Swapping side chains in a nanobody against a DUF86 protein

The target was a DUF86 domain-containing protein from Candidatus Peregrinibacteria.

Target sequence: MSPSDRQTILRKLGYLQKNIDLLLAHASVSPSDLTTDPLKRSAIERLLQTAIQSVLDSSRLLVTIEDWRGLRDERDALVILTERKVIDEDLQLRMIRAKGLRNILVHEYTEVDLVQLCAHLQSDLSDLGAFAKSLALWISKHP

Starting nanobody, numbered sequentially along the chain: EVQLVESGGGVVQPGGSLRLSCVASRIDYILYLVAWYRQTPGNQRDWLATISLNGVTNYADSVKGRFTVSRDNAKNTVYLQMNSLRPEDTALYYCRDLDSTYWGQGTLVTVSS

Predicted complex (target, then binder):
């Protein structure tokens, strides 16, 4: 991959890490806390949505740059990254679950379950960080 | 197509204990984000506790200190340990994958003096 492509991916991972840092201050909120604070709920929803979107975008970009998608290969970029050993199967599962939350936040926003949101907030931040680390490490080893 | 199945309900006296279990209907389905709920007749389901695959837990204030959610990843099973049971804990108890819309039949807990 070109130096420009590398910098583009690393910039997306930097944005992901910034979102993780902001969310860490709120990782212990309960569903009842968010019921009574709709502004905080909206901020958490947006920060999670954009963090997870950064995972999806950097995944798709790497798959495209490395030309890992064959003709008619419609598989999720996260599956292709796992096949190419960029992430392991456990991390793939965790990222696919996070993608599910992001899809609800984008497409079905009136269906957001606060128990589900808080559970993902509490479980996903370390997994999102692990994704950023795994992708950055892979890029550093494949100049 | 994957269902979570609750078990371990029964009749117990006030102050007693029960342990509920939650398993997937498919052996290859990994329990990821699992929550326990309960429901009394005429009311909505109340959230009680959540546990992640990594063992991160959260509890509703109404059950903190009395109920403990845990998991055994080797058995792919989630548990709800209920201590110091009271008549008001009488309900139908459910476990649910938080990323699913499926609700099972639940397991009945009756606390009677």

Every structure and binding outcome here came from a model, and none was measured.

Round 1. We began with two swaps in the binder, Y29R in CDR1 and D97H in CDR3. Both old residues contacted the target's R97, the tyrosine through a hydrogen bond and the aspartate through a salt bridge. When it came to this pair, predicted binding got far worse, and no reliable pose emerged. Removing a negative charge and adding a positive one beside an arginine probably traded attraction for repulsion. The starting design remained our template, the best so far.

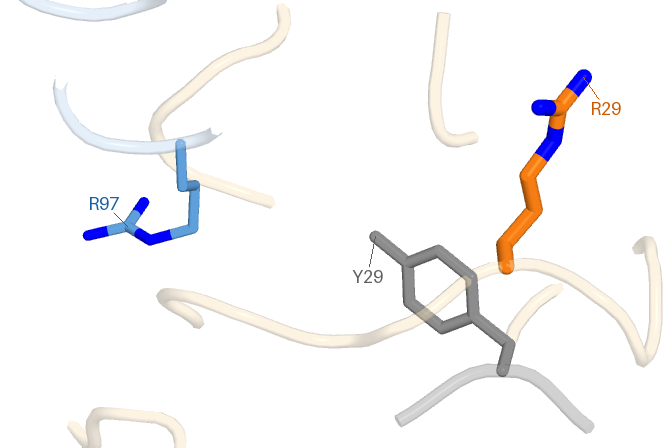
Y29R beside target R97, with the old side chain gray, the new one orange and target residues blue. Here and below, any dashes link polar atoms that lie close in one sampled model; only those that persist from model to model count as bonds in the text.

Round 2. Next came Y29T and A35P in CDR1, with L53K in CDR2. Y29 hydrogen-bonded to target R97, A35 had no lasting contact, and L53 grazed target D90 and R94. Placed in the template, the trio seemed highly unfavorable to predicted binding. The model could not settle on a complex. Proline may have disturbed the strand running through position 35, but any of the three could have been responsible.

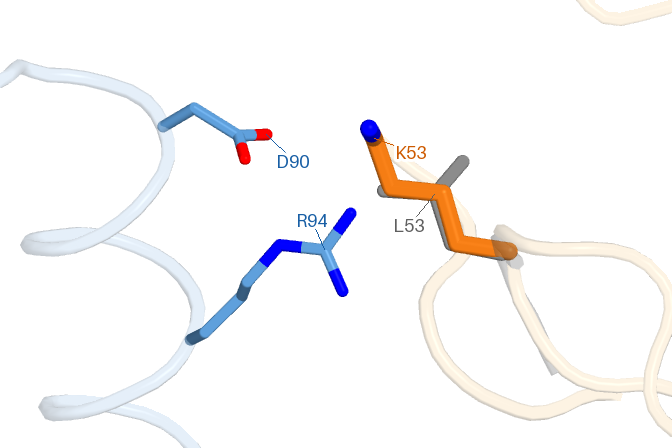
L53K near target D90 and R94, overlaid on the template's pose.

Round 3. This round combined Y32R in CDR1 with D97E. The Y32 ring lay against target R94 and R97, while binder D97 paired with the latter. The computed outcome was a greatly destabilized complex, with no dependable pose. An arginine between two target arginines was a plausible culprit, though glutamate's extra length might also have spoiled the salt bridge.

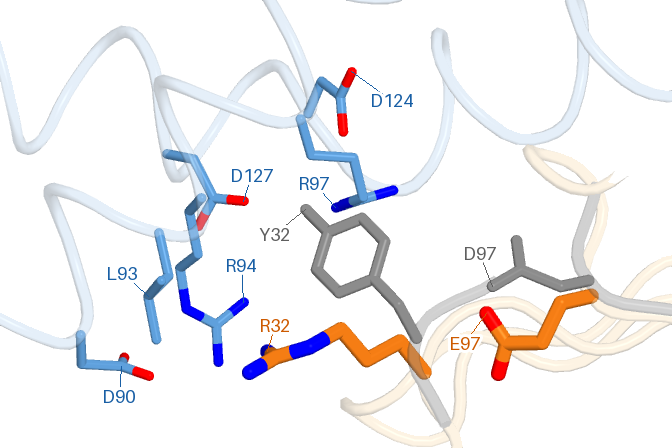
Y32R and D97E among target residues including R94, R97, D124 and D127.

Round 4. Here Y32F came with S52T and V56A in CDR2. Y32 rested on target R94 and R97, S52 brushed target S123, and V56 just reached target Q122. With these swaps, predicted binding got far better, and all three entered the template. F32 kept both arginine contacts, T52 settled against S123, and A56 against Q122. The binder's T57 backbone gained a hydrogen bond to Q122, and its N58 gained one to the backbone of target V29. Adding a methyl group at 52 while trimming 56 may have seated CDR2 more snugly.

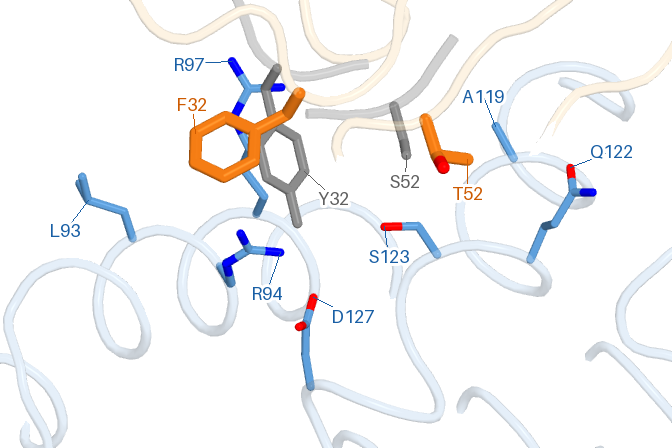
Y32F and S52T with target residues including R94, R97, Q122 and S123.

Round 5. We then had a single CDR2 swap, N54Y. In the template, the asparagine only skimmed target R94 and S126. Tyrosine here appeared very unfavorable to predicted binding, and the variant was dropped. It yielded no trustworthy pose, perhaps because this edge of the interface had too little room for a ring.

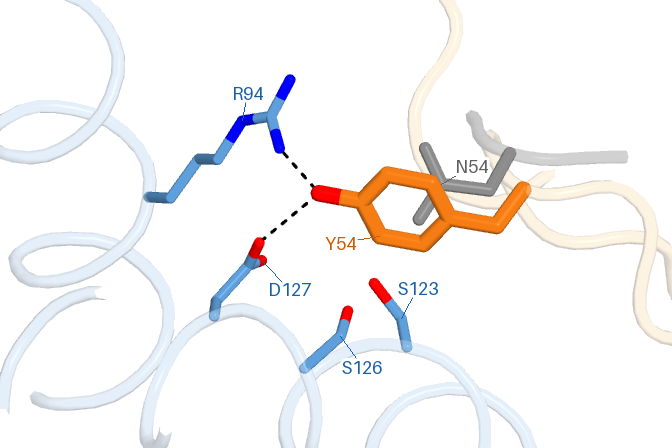
N54Y near target R94, S123, S126 and D127.

Round 6. T52P was paired with R96L in CDR3. T52 sat against target S123, and binder R96 formed a salt bridge with target D113. The modelled result was a much less stable complex that could not be placed with confidence. Leucine could not keep the charge pair, and proline may have strained CDR2, so either swap might have done the damage.

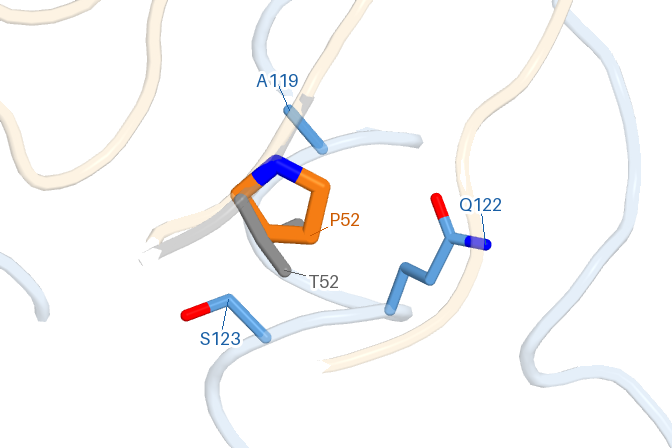
T52P near target A119, Q122 and S123, overlaid on the template's pose.

Round 7. Both T52L and N58T fell in CDR2. T52 touched target S123, while N58 hydrogen-bonded to the target's V29 backbone and leaned on its S30. For this pair, predicted binding got far worse. L52 spread across target A119, Q122 and S123, but T58 merely grazed Q122. Binder A56 and T57 lost their hold on Q122, and Y29 lost its bond to target R97. The bulkier leucine may have propped the loop away, or threonine may have been too short to replace asparagine.

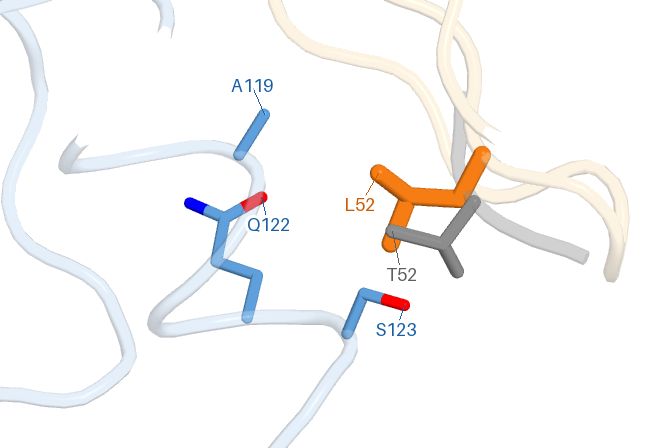
T52L beside target A119, Q122 and S123.

Round 8. Now Y29Q joined two CDR3 swaps, L98F and D99E. Y29 hydrogen-bonded to target R97. L98 nestled against target V115 and Q116, bonding to Q116 through its backbone. D99 formed a salt bridge with target R97 and hydrogen bonds with Q116 and H120. In the template, this set seemed strongly unfavorable to predicted binding. No convincing pose was found, possibly because larger side chains crowded a closely fitted CDR3.

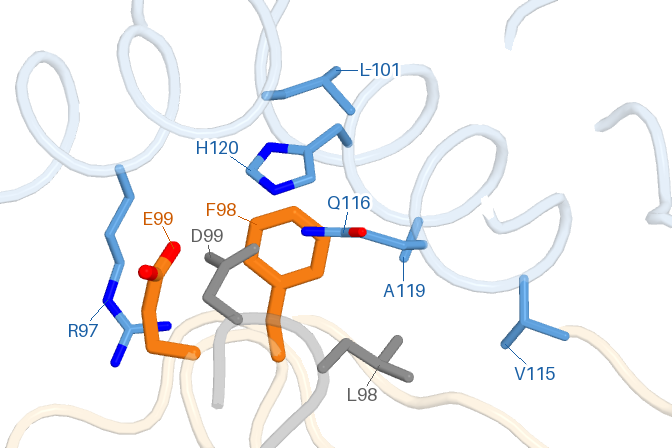
L98F and D99E near target R97, V115, Q116 and H120, overlaid on the template's pose.

Round 9. R96N, L98S and D99L all lay in CDR3. The old residues engaged the target at D113, at V115 and Q116, and at R97, Q116 and H120, respectively. The predicted outcome was severe destabilization, with no settled pose. Giving up two charges and a hydrophobic side chain together probably left the loop little to grip with.

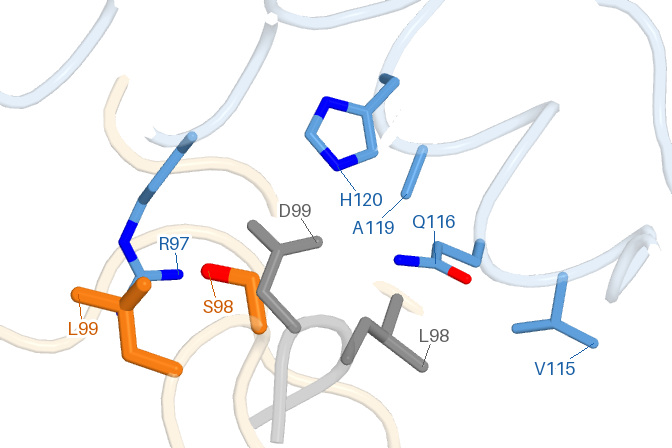
D99L and L98S near target R97, V115, Q116 and H120, overlaid on the template's pose.

Round 10. A56I came with S100T in CDR3. A56 lay against target Q122, whereas S100 had no persistent contact. As for predicted binding, it got worse, so the template stood. The pose shifted, and I56 lost steady contact. The binder gained hydrogen bonds from its T100 backbone to target Q116, Y37 to D113, R96 to the E111 backbone, and its L98 backbone to H120. However, binder Y29, W47 and T52 lost their contacts with target R97, P31 and S123, respectively. Isoleucine may have been too large for the close approach to Q122.

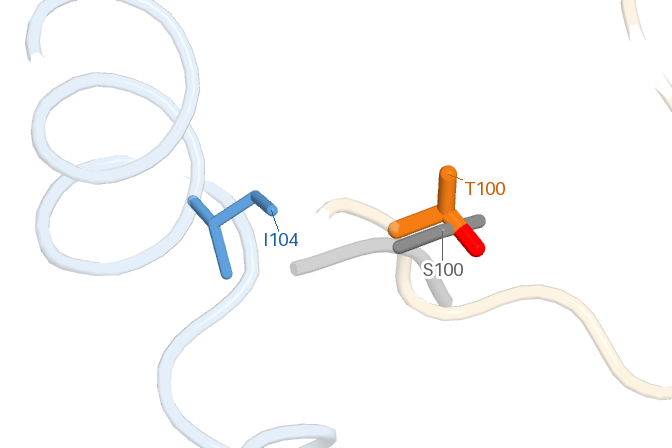
S100T with target I104, the old binder overlaid on the new pose.

Round 11. F32Y restored the original tyrosine where phenylalanine had rested on target R94 and R97. In the template, it seemed favorable to predicted binding, and it was carried forward. The ring touched the same arginines, so the contacts did not explain the gain. This did suggest that the improvement in round 4 had come from S52T, V56A or both.

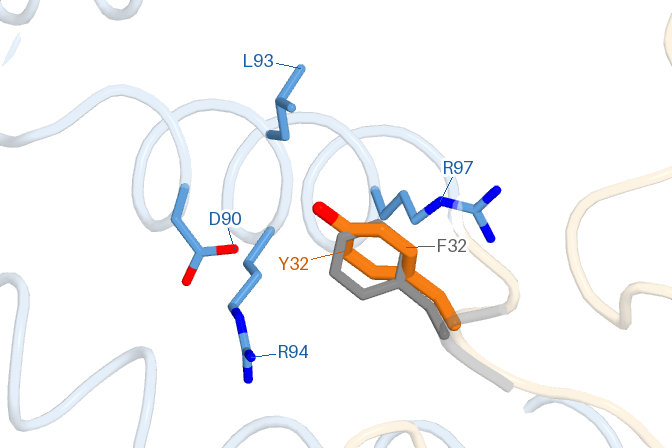
F32Y near target D90, L93, R94 and R97.

Round 12. L98F returned on its own, replacing the leucine that lay against target V115 and Q116 and bonded to Q116 through its backbone. The computed outcome was a sharply destabilized complex without a credible pose. Both residues are hydrophobic, so the ring's size or shape was the likely problem. This swap alone could have accounted for round 8.

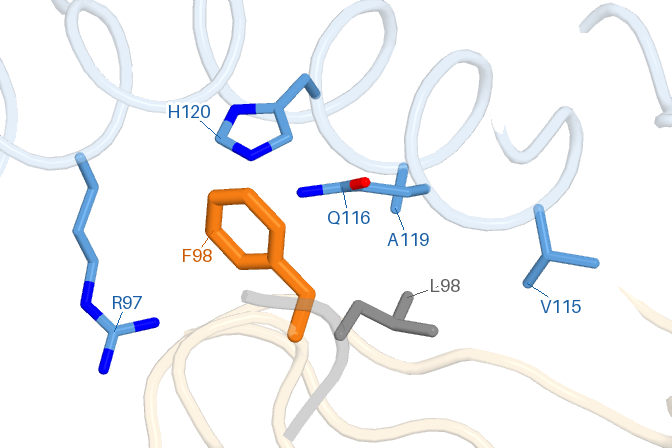
L98F near target V115, Q116, A119 and H120, overlaid on the template's pose.

Round 13. Y29N was combined with L53P. Y29 hydrogen-bonded to target R97, and L53 lightly brushed target R94. When it came to these two, predicted binding got better, and both joined the template. N29 made no lasting contact, and P53 only grazed target R94 and S123. Elsewhere, binder T52 now pressed on target Q122, and D99 on R97. Proline may have stiffened CDR2 in a useful shape, though neither swap was tested alone. The tyrosine's hydrogen bond was evidently dispensable here.

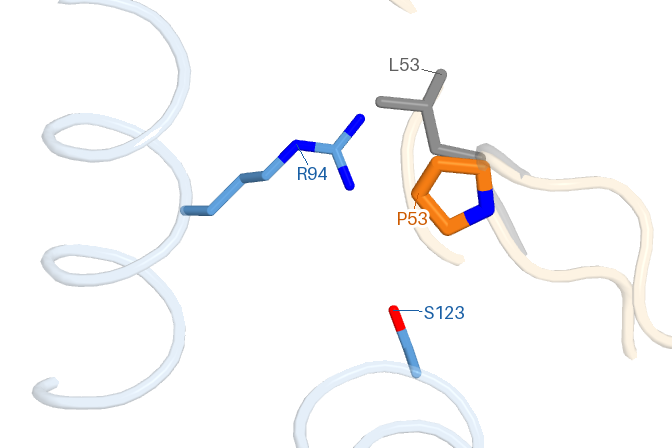
L53P near target R94 and S123.

Round 14. Y32F was tried by itself, with the tyrosine now resting on target R97. In this template, it appeared essentially inconsequential for predicted binding, so tyrosine stayed. F32 touched both R94 and R97. Taken with round 11, this suggested that either ring fitted, and that the hydroxyl's benefit depended on its surroundings.

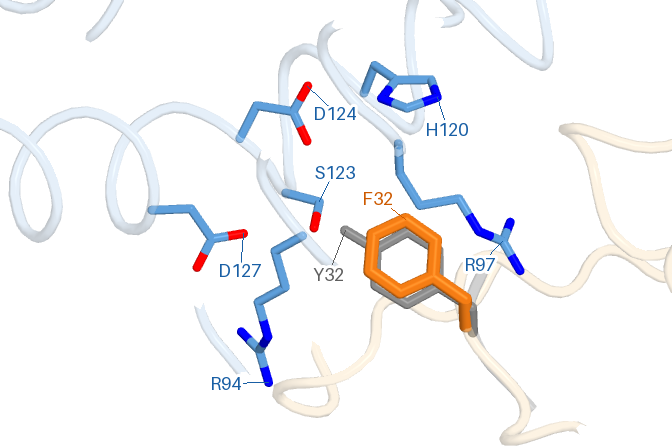
Y32F among target residues including R94, R97 and H120.

Round 15. R96S and D99Y replaced two charged CDR3 residues. R96 paired with target D113, while D99 lay against target R97, formed a salt bridge with it, and hydrogen-bonded to Q116 and H120. The modelled result was a far less stable complex, with no reliable placement. Losing both salt bridges was a likely cause, perhaps compounded by tyrosine's bulk.

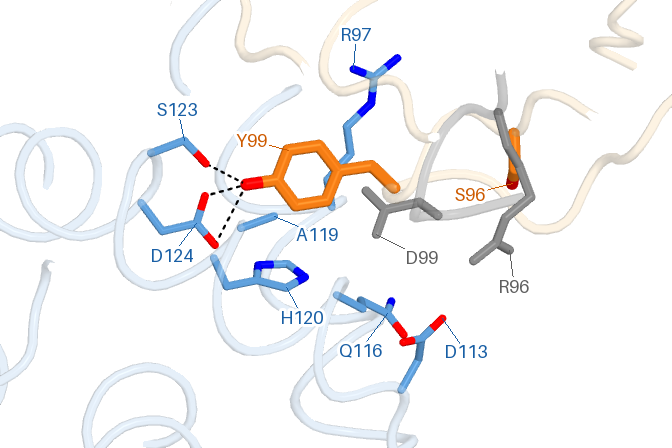
D99Y and R96S with target residues including R97, D113, Q116 and H120.

Round 16. Here the swaps were Y32T, P53L and D99L. Y32 rested on target R97, P53 skimmed target R94 and S123, and D99 engaged target R97, Q116 and H120. With this trio, predicted binding got far worse, and the pose was left uncertain. Leucine at 53 had been tolerated earlier, so suspicion fell mainly on losing the ring and the aspartate around R97.

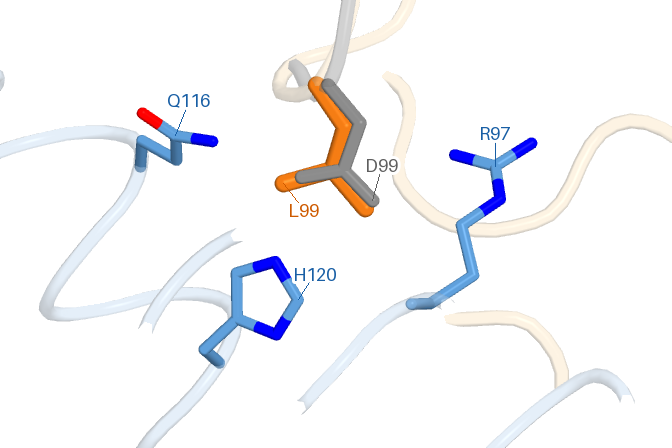
D99L near target R97, Q116 and H120, overlaid on the template's pose.

The best design overall was the template from round 13, carrying Y29N, S52T, L53P and V56A. It had a confidently modelled interface and was predicted to bind far better than the start.

Final sequence: EVQLVESGGGVVQPGGSLRLSCVASRIDNILYLVAWYRQTPGNQRDWLATITPNGATNYADSVKGRFTVSRDNAKNTVYLQMNSLRPEDTALYYCRDLDSTYWGQGTLVTVSS

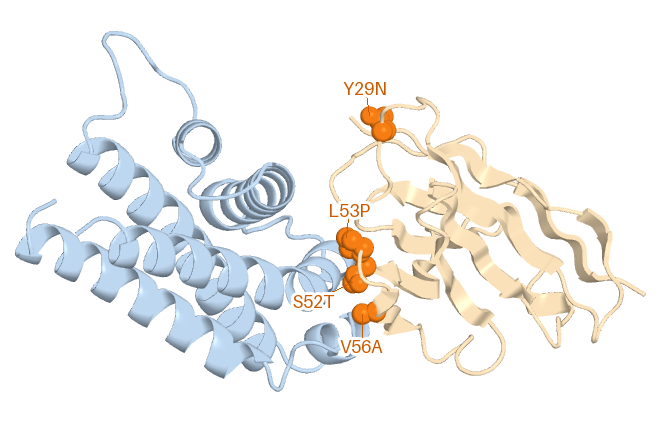
The whole final complex, with the target pale blue, the binder pale orange and side chains that differ from the start as orange spheres.

So what did this target want? The predictions favored surrounding its R97 with an aromatic ring at binder position 32 and aspartates at 97 and 99, with D99 also reaching target Q116 and H120. They favored arginine at binder position 96, opposite target D113, and leucine at 98, against target V115 and Q116. Binder L33 on target A119 and H120, and framework W47 on target P31 and V115, supplied further hydrophobic contact but were never varied.

In CDR2, the predictions favored compact residues: T52 and A56 against the helix bearing target Q122 and S123, with P53 alongside. That arrangement came with hydrogen bonds from the binder's T57 backbone to target Q122 and from its N58 to the target's V29 backbone.

The clearest things to avoid were tyrosine at binder position 54 and phenylalanine at 98, each strongly disfavored on its own. The predictions also went against added positive charge near target R94 and R97, bulkier residues at binder positions 52 and 56, and any change to binder R96, D97 or D99, although those swaps always came in company and their individual costs remained uncertain.